# An antibody Fv against a bacterial Ig-like domain-containing protein

The starting design is an antibody Fv that sits against several strands and adjoining loops of a bacterial Ig-like domain-containing protein. All structures and effects described here come from a structural model, so they are plausible predictions that no experiment has checked.

Target sequence: MASCKVYVNVMAEFTKDGRLLPRSFIWKDGQVYEIQRVTDVRRAASLKAGGVGIRYTCIVNGRESHLFYEDNNMWFVEER

Starting design: VH: EVTLKESGPALVKPTQTLTLTCTFSGFWEDSIFYTAGWIRQPPGKALEWLANIQDNDSKDYNPSLKNRLTISKDTSKNQVVLTMTNMDPVDTATYYCARGSLGEGLVWGQGTMVTVSS VL: DIQMTQSPSSLSASVGDRVTITCLASEDISIVLAWYQQKPGKAPKLLIYAASNLESGVPSRFSGSGSGTDYTLTISSLQPEDFATYYCQQKISKHLTFGGGTKVEIK

Backbone model:
Amino acid sequence: MASCKVYVNVMAEFTKDGRLLPRSFIWKDGQVYEIQRVTDVRRAASLKAGGVGIRYTCIVNGRESHLFYEDNNMWFVEER
Amino acid sequence: EVTLKESGPALVKPTQTLTLTCTFSGFWEDSIFYTAGWIRQPPGKALEWLANIQDNDSKDYNPSLKNRLTISKDTSKNQVVLTMTNMDPVDTATYYCARGSLGEGLVWGQGTMVTVSS
Amino acid sequence: DIQMTQSPSSLSASVGDRVTITCLASEDISIVLAWYQQKPGKAPKLLIYAASNLESGVPSRFSGSGSGTDYTLTISSLQPEDFATYYCQQKISKHLTFGGGTKVEIK
Repeated sequence: MASCKVYVNVMAEFTKDGRLLPRSFIWKDGQVYEIQRVTDVRRAASLKAGGVGIRYTCIVNGRESHLFYEDNNMWFVEER
Repeated sequence: EVTLKESGPALVKPTQTLTLTCTFSGFWEDSIFYTAGWIRQPPGKALEWLANIQDNDSKDYNPSLKNRLTISKDTSKNQVVLTMTNMDPVDTATYYCARGSLGEGLVWGQGTMVTVSS
Repeated sequence: DIQMTQSPSSLSASVGDRVTITCLASEDISIVLAWYQQKPGKAPKLLIYAASNLESGVPSRFSGSGSGTDYTLTISSLQPEDFATYYCQQKISKHLTFGGGTKVEIK
């Protein structure tokens, strides 16, 4: 039931207009996943995830996935 | 609790075509973005990647074996199939399937031993 | 294709020893490297992905490091259950390749 954080390596773009956009990540299966686009960016509740962060809703392989960015500059995906 | 099971013949004669099937169970069907593939290991030797297939039917093959390999899937049966033509005794190995997905991580089957001899 | 050269091909060690295994890629693989443990008669088990990230349930005595072409798996204090063969694998290219393996044996 409870989500497990899986910290992942992320290649990200810092745009000239001040956005931070993830472009790809390496999942725990060892595979690189390309982010086709980011469709939503919102702050995550710190008490639920045990930290302060931003949730990116990403399109990966034509499907929606969530990637979380914490204020310590670490990135994670939730495992079911 | 995704599981993978390889099935196919234990013994193949030289020049015959090997067909191996990997059957998935225990995953959620609506969460089906995956990459599945085949890896072999001759007795006492290193792992060798053979082929991958994604749920969107994208395929990649080991270039040294490309003319002998065909990978396909049957989504209705939760299966991935490898066909390898013109088998030779040097192809004797344990054959594994493996699957990676965003929901489940990487899972390996137990492997199936295929012996190629007359 | 990217060739993976793994060394040593085998080593003998005692329980408690620090063990280091190296993997060299023929070209930059940008940390897209996995480490596997395989015990006789069993399928490989993923230990480390993206060069340094431990898979869930893997003991903290395992660590990975490296960048570019040079990568290392370290076992800080070898345990009896760690006697196995270890493989690296690059996953940056569509044509995946494994290292030749390192067999870790009891001394």

HC and LC mark the binder's heavy and light chains, and numbering runs sequentially along each chain. From CDR-H3, HC Leu102 rests on a hydrophobic patch of target Phe25, Trp27, Tyr33 and Val60. CDR-H1 reaches target Gln31, Asn61, Arg63 and Arg80. The light chain covers target Ile26 and the turn from Lys28 to Gly30. Each design below modifies the incumbent, the best design so far, and is compared with it.

## The CDR1 loops and CDR-H2

LC Val32→Ile makes the Fv less likely to bind, by the model. The valine lies against target Val32, whereas with isoleucine the model finds no reliable placement for the binder. This spot may lack room for even one more carbon. The starting design remains the incumbent.

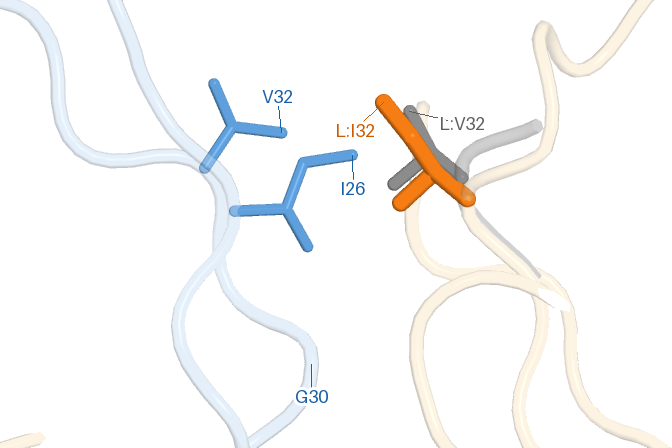
LC Val32→Ile, with the old side chain in gray, the new one in orange, and target Ile26, Gly30 and Val32 in blue. Dashes in these pictures mark polar contacts in a single prediction; only those that persist from model to model count as bonds in the text.

HC Ile32→Glu raises the predicted likelihood of binding and becomes the incumbent. Both side chains only graze target Arg63, so direct contacts do not explain the gain. Elsewhere, HC Thr35 moves its hydrogen bond from target Gln31 to Tyr33, and HC Asp55 gains one to target Asn61, while HC Trp28 leaves target Arg80. The benefit may come from this resettling.

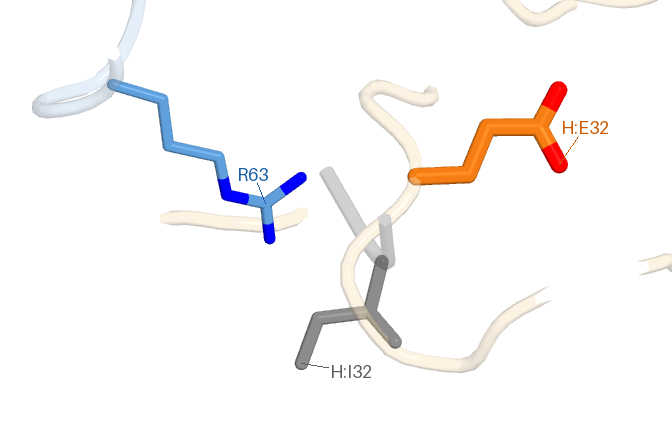
HC Ile32→Glu beside target Arg63.

With HC Asp55→Tyr, modelled binding is about as likely as before. The ring leans on target Asn61 in place of a hydrogen bond, and HC Gln54 and Asn56 lose their hold on that residue. A new salt bridge from HC Asp30 to target Arg63 may compensate. HC Asp55 stays.

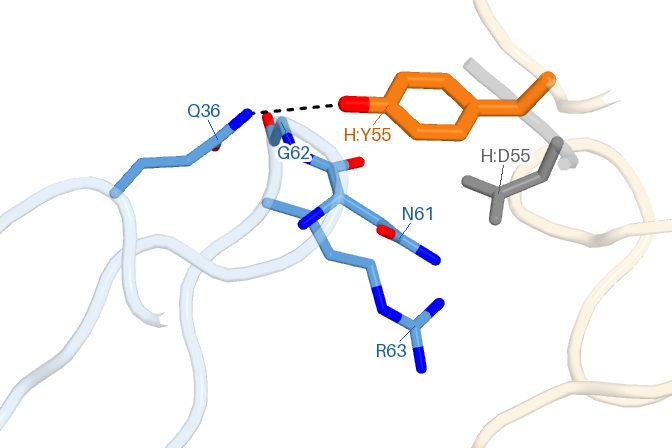
HC Asp55→Tyr with target Gln36, Asn61, Gly62 and Arg63.

## CDR-L3 and the target's turn

LC Lys91→Gly gives a design far more likely to bind, by the model, and is carried forward. Lysine hydrogen-bonds to the backbone of target Asp29 and presses on Gly30, while glycine bonds to target Gly30 backbone to backbone. The backbones of HC Gly103 and Gly105 also gain hydrogen bonds to target Arg80 and Glu79, respectively. Removing the side chain probably lets the turn settle closer, bringing the target's C-terminus within reach of CDR-H3.

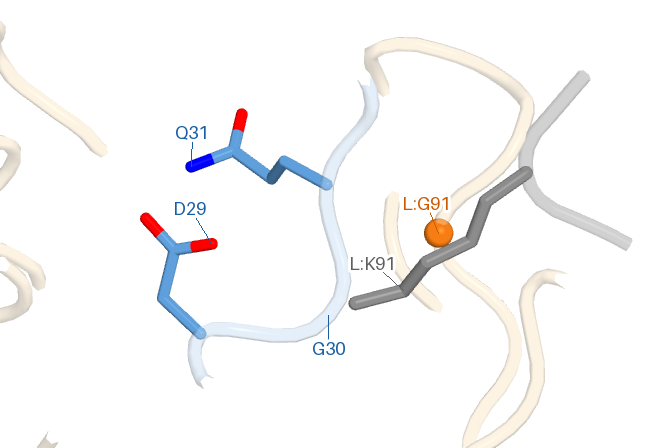
LC Lys91→Gly with target Asp29, Gly30 and Gln31.

Together, HC Glu104→Asp and LC Gly91→Leu make predicted binding far less likely. The incumbent has a salt bridge from HC Glu104 to target Arg80 and the backbone bond at target Gly30, but this design cannot be placed with confidence. Leucine may crowd the turn, although the paired change does not isolate it. Neither substitution is kept.

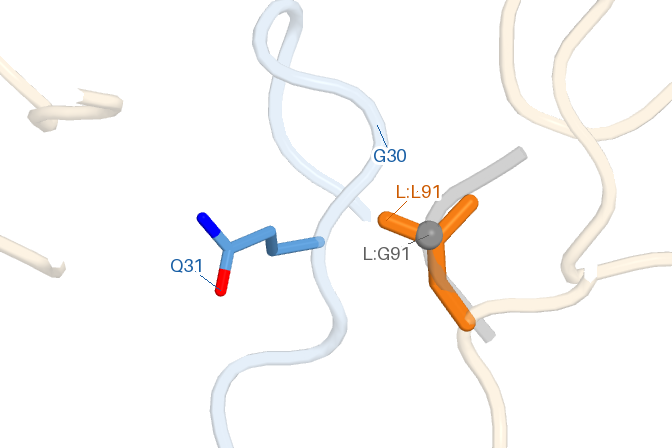
LC Gly91→Leu with target Gly30 and Gln31.

## CDR-H1 along the target's surface

HC Phe33→Leu is less likely to bind, according to the model. Phenylalanine spans target Phe25, Tyr33, Val60, Asn61 and Arg63. Leucine is still hydrophobic but no longer reaches target Phe25 or Arg63, and new hydrogen bonds elsewhere apparently do not make up for it. The phenylalanine stays.

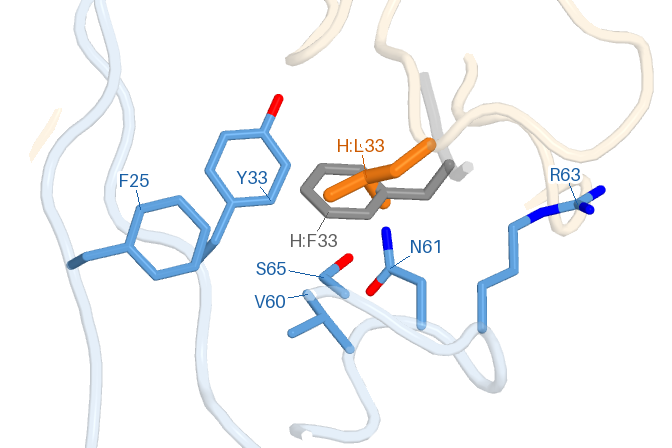
HC Phe33→Leu among target Phe25, Tyr33, Val60, Asn61 and Arg63.

HC Phe27→Asp leaves the computed chance of binding essentially unchanged. Where phenylalanine only brushes target Arg80, aspartate forms a salt bridge and a backbone hydrogen bond. The cost of stripping water from the charged groups may cancel the benefit, and the incumbent stands.

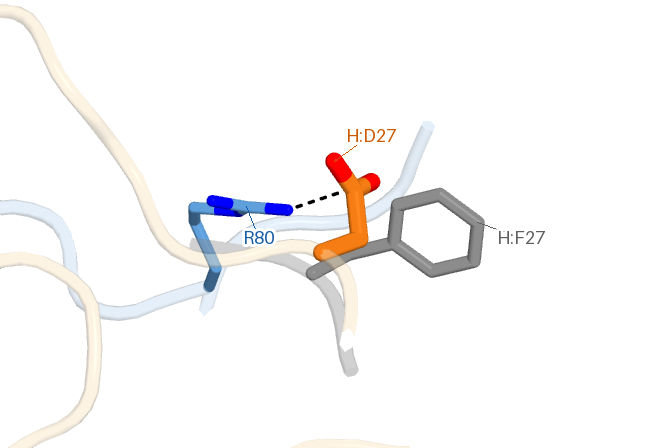
HC Phe27→Asp beside target Arg80.

The design with HC Phe33→Ile is about as likely to bind as the incumbent, by the model, and is not adopted. Isoleucine gives up target Phe25 and Asn61 but holds Tyr33, Val60 and Arg63. An aromatic ring therefore seems optional, and the contact with target Arg63 may be what separates isoleucine from leucine.

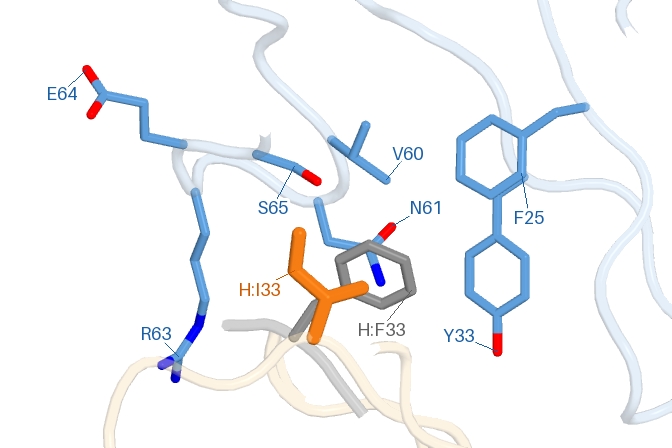
HC Phe33→Ile among target Phe25, Tyr33, Val60, Asn61 and Arg63.

## Around the target's Trp27 to Tyr33 hairpin

LC Tyr49→Pro makes binding far less likely in the model and is dropped. This framework tyrosine hydrogen-bonds to the backbone of target Tyr7 and lies along Lys28. With proline, no dependable complex emerges. Proline has neither the reach nor the hydroxyl, and it may also distort the strand leading into CDR-L2.

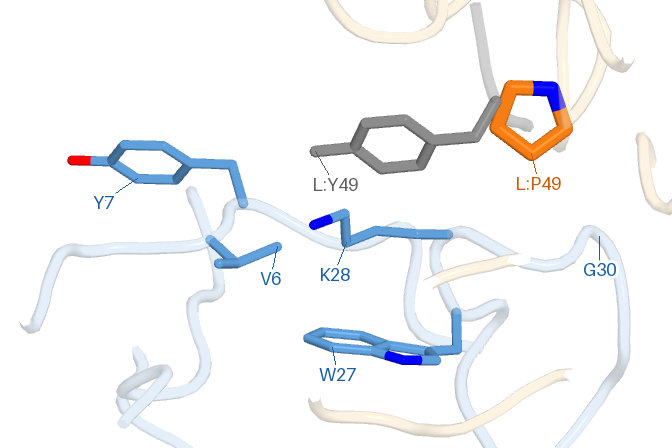
LC Tyr49→Pro with target Val6, Tyr7, Trp27, Lys28 and Gly30.

For HC Thr35→Tyr, the predicted likelihood of binding falls sharply, so threonine stays. Its small side chain hydrogen-bonds to target Tyr33, while the tyrosine design has no trustworthy docking position. Tyrosine also carries a hydroxyl, but on a ring that is probably too large for this site.

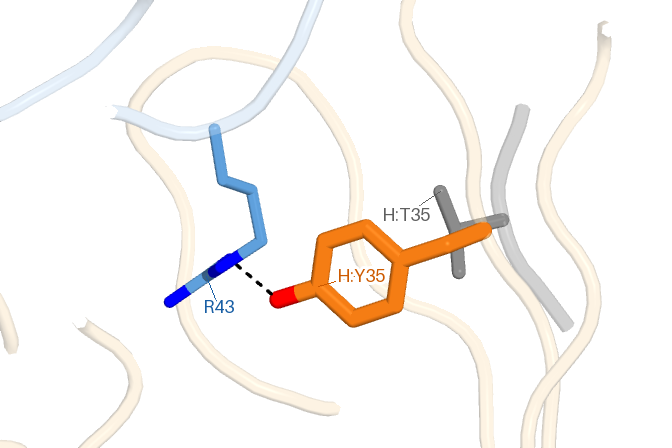
HC Thr35→Tyr, with the old binder laid onto the new pose and target Arg43 drawn.

Combining HC Phe33→Trp with HC Glu104→Asp leaves the Fv about equally likely to bind, by the model. Tryptophan keeps the phenylalanine's contacts, including target Arg63, and adds a hydrogen bond to target Ser65. Aspartate preserves the salt bridge to target Arg80. The pair is tolerated but does not displace the incumbent.

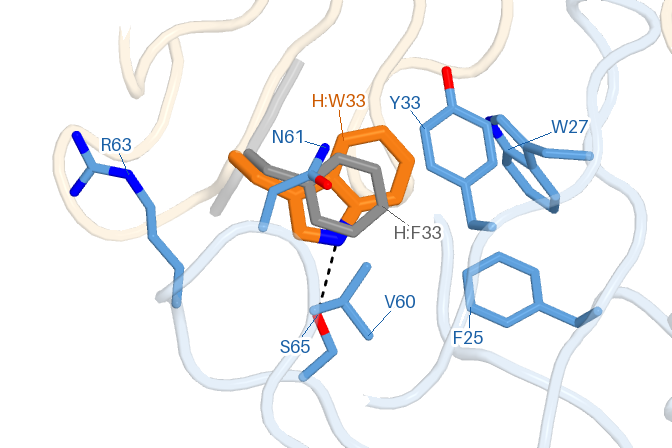
HC Phe33→Trp among target Phe25, Trp27, Tyr33, Val60, Asn61, Arg63 and Ser65.

HC Thr35→Arg yields a design the model finds far less likely to bind, and it is set aside. Arginine hydrogen-bonds to target Gln31 and lies against Gln31 and Tyr33, but the hydrogen bond to target Tyr33 is gone. Taken with the tyrosine result, this suggests that the site needs a small residue, even when a larger one finds contacts.

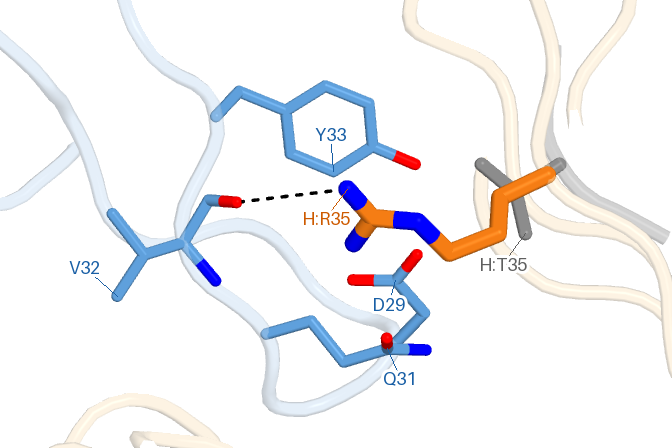
HC Thr35→Arg with target Asp29, Gln31, Val32 and Tyr33.

## The target's turn and C-terminus

HC Gly100→Ser with HC Glu104→Asp is more likely to bind, by the model, and both substitutions enter the incumbent. Glycine scarcely meets target Asp29, whereas serine sits against it and forms a hydrogen bond. The shorter acid retains the salt bridge to target Arg80, and LC Gln89 gains a hydrogen bond to the backbone of target Asp29. A better grip on the turn is a plausible cause, but neither substitution is tested alone.

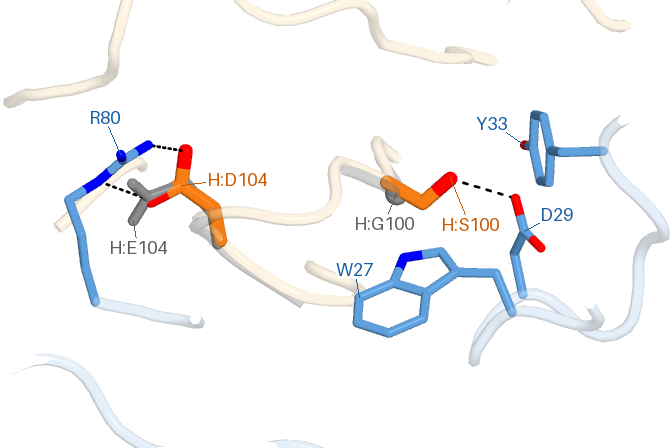
HC Gly100→Ser and HC Glu104→Asp with target Trp27, Asp29, Tyr33 and Arg80.

After HC Leu106→Trp, computed binding is far less likely. Leucine touches target Lys28 and Asp29, while tryptophan bonds to the Asp29 backbone and loses Lys28. The CDR-H3 backbone bonds to target Glu79 and Arg80 disappear, and HC Asp104 ends up near the like charge of target Glu79. The bulky ring seems to push the loop out of position, and leucine is retained.

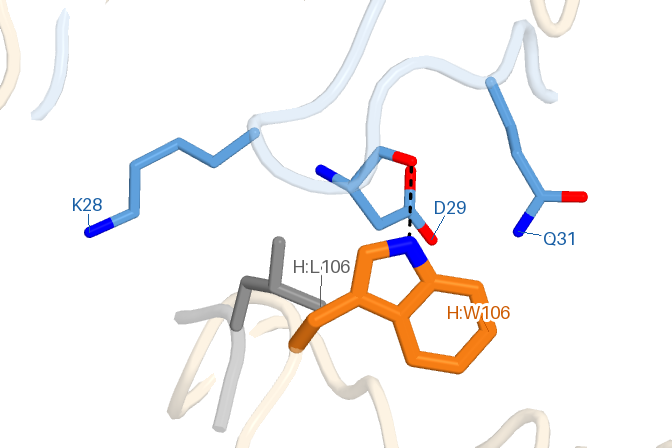
HC Leu106→Trp with target Lys28, Asp29 and Gln31.

LC Gly91→Thr greatly lowers the modelled likelihood of binding, and glycine stays. Threonine still hydrogen-bonds to the backbone of target Gly30 and rests against it. However, LC Ile31, LC Val32 and HC Leu106 lose contact with target Ile26, Gln31 and Lys28, respectively. Even a modest side chain may wedge the surfaces apart, consistent with the lysine and leucine designs.

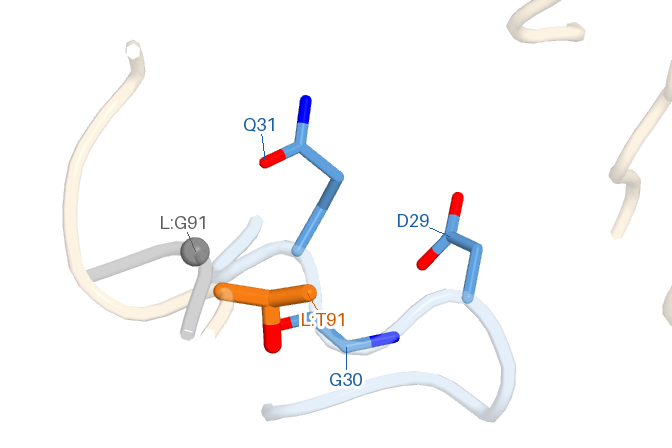
LC Gly91→Thr with target Asp29, Gly30 and Gln31.

HC Phe27→Met makes predicted binding neither clearly more nor less likely, and is not kept. Phenylalanine rests on target Arg80 in this incumbent, while methionine makes no lasting contact. As with aspartate, the result suggests that this position contributes little.

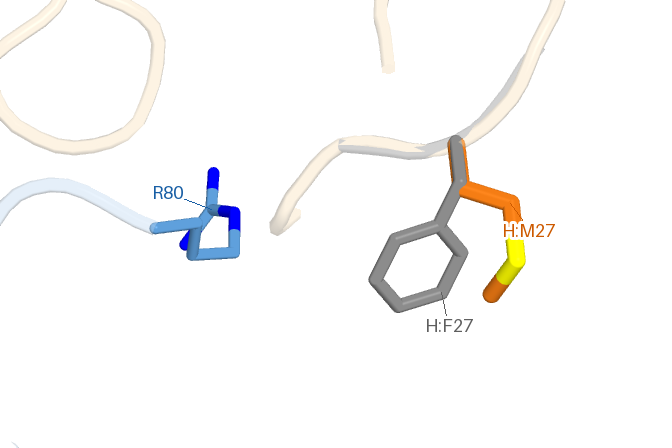
HC Phe27→Met beside target Arg80.

## The whole interface

The best design of the series carries HC Ile32→Glu, HC Gly100→Ser, HC Glu104→Asp and LC Lys91→Gly. By the model, it is far more likely to bind than the start, and its interface is predicted with confidence. In this complex, HC Glu32 joins HC Asp104 in forming a salt bridge with target Arg80.

Final design: VH: EVTLKESGPALVKPTQTLTLTCTFSGFWEDSEFYTAGWIRQPPGKALEWLANIQDNDSKDYNPSLKNRLTISKDTSKNQVVLTMTNMDPVDTATYYCARSSLGDGLVWGQGTMVTVSS VL: DIQMTQSPSSLSASVGDRVTITCLASEDISIVLAWYQQKPGKAPKLLIYAASNLESGVPSRFSGSGSGTDYTLTISSLQPEDFATYYCQQGISKHLTFGGGTKVEIK

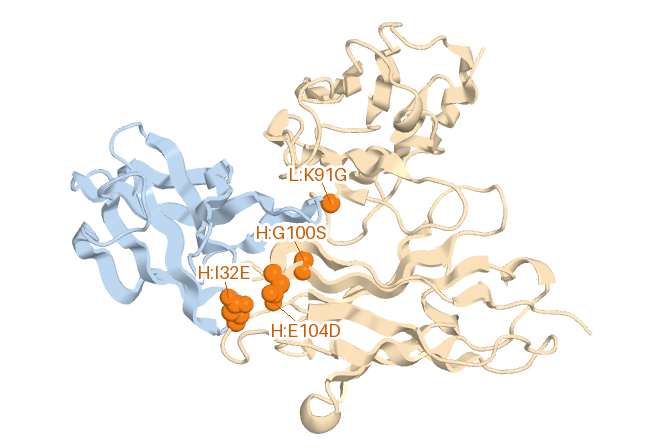
The whole final complex, with the target in pale blue, the binder in pale orange and the side chains that differ from the start as orange spheres.

The predictions favor a close fit around the target's turn from Lys28 to Gly30 and its flanking strands. That means glycine at LC 91, valine at LC 32, tyrosine at LC 49, leucine at HC 106 and a small polar threonine at HC 35. Serine at HC 100 together with aspartate at HC 104 suits target Asp29 and Arg80, and glutamate is preferred to isoleucine at HC 32.

The hydrophobic patch is covered by HC Leu102, which is never varied, and by HC 33, where phenylalanine, isoleucine or tryptophan (tested only in a pair) can also reach target Arg63. HC 27 and HC 55 tolerate the replacements tried. The predictions disfavor leucine at HC 33, proline at LC 49, and added bulk at LC 32, LC 91, HC 35 or HC 106, even when the larger side chain brings a hydrogen bond of its own.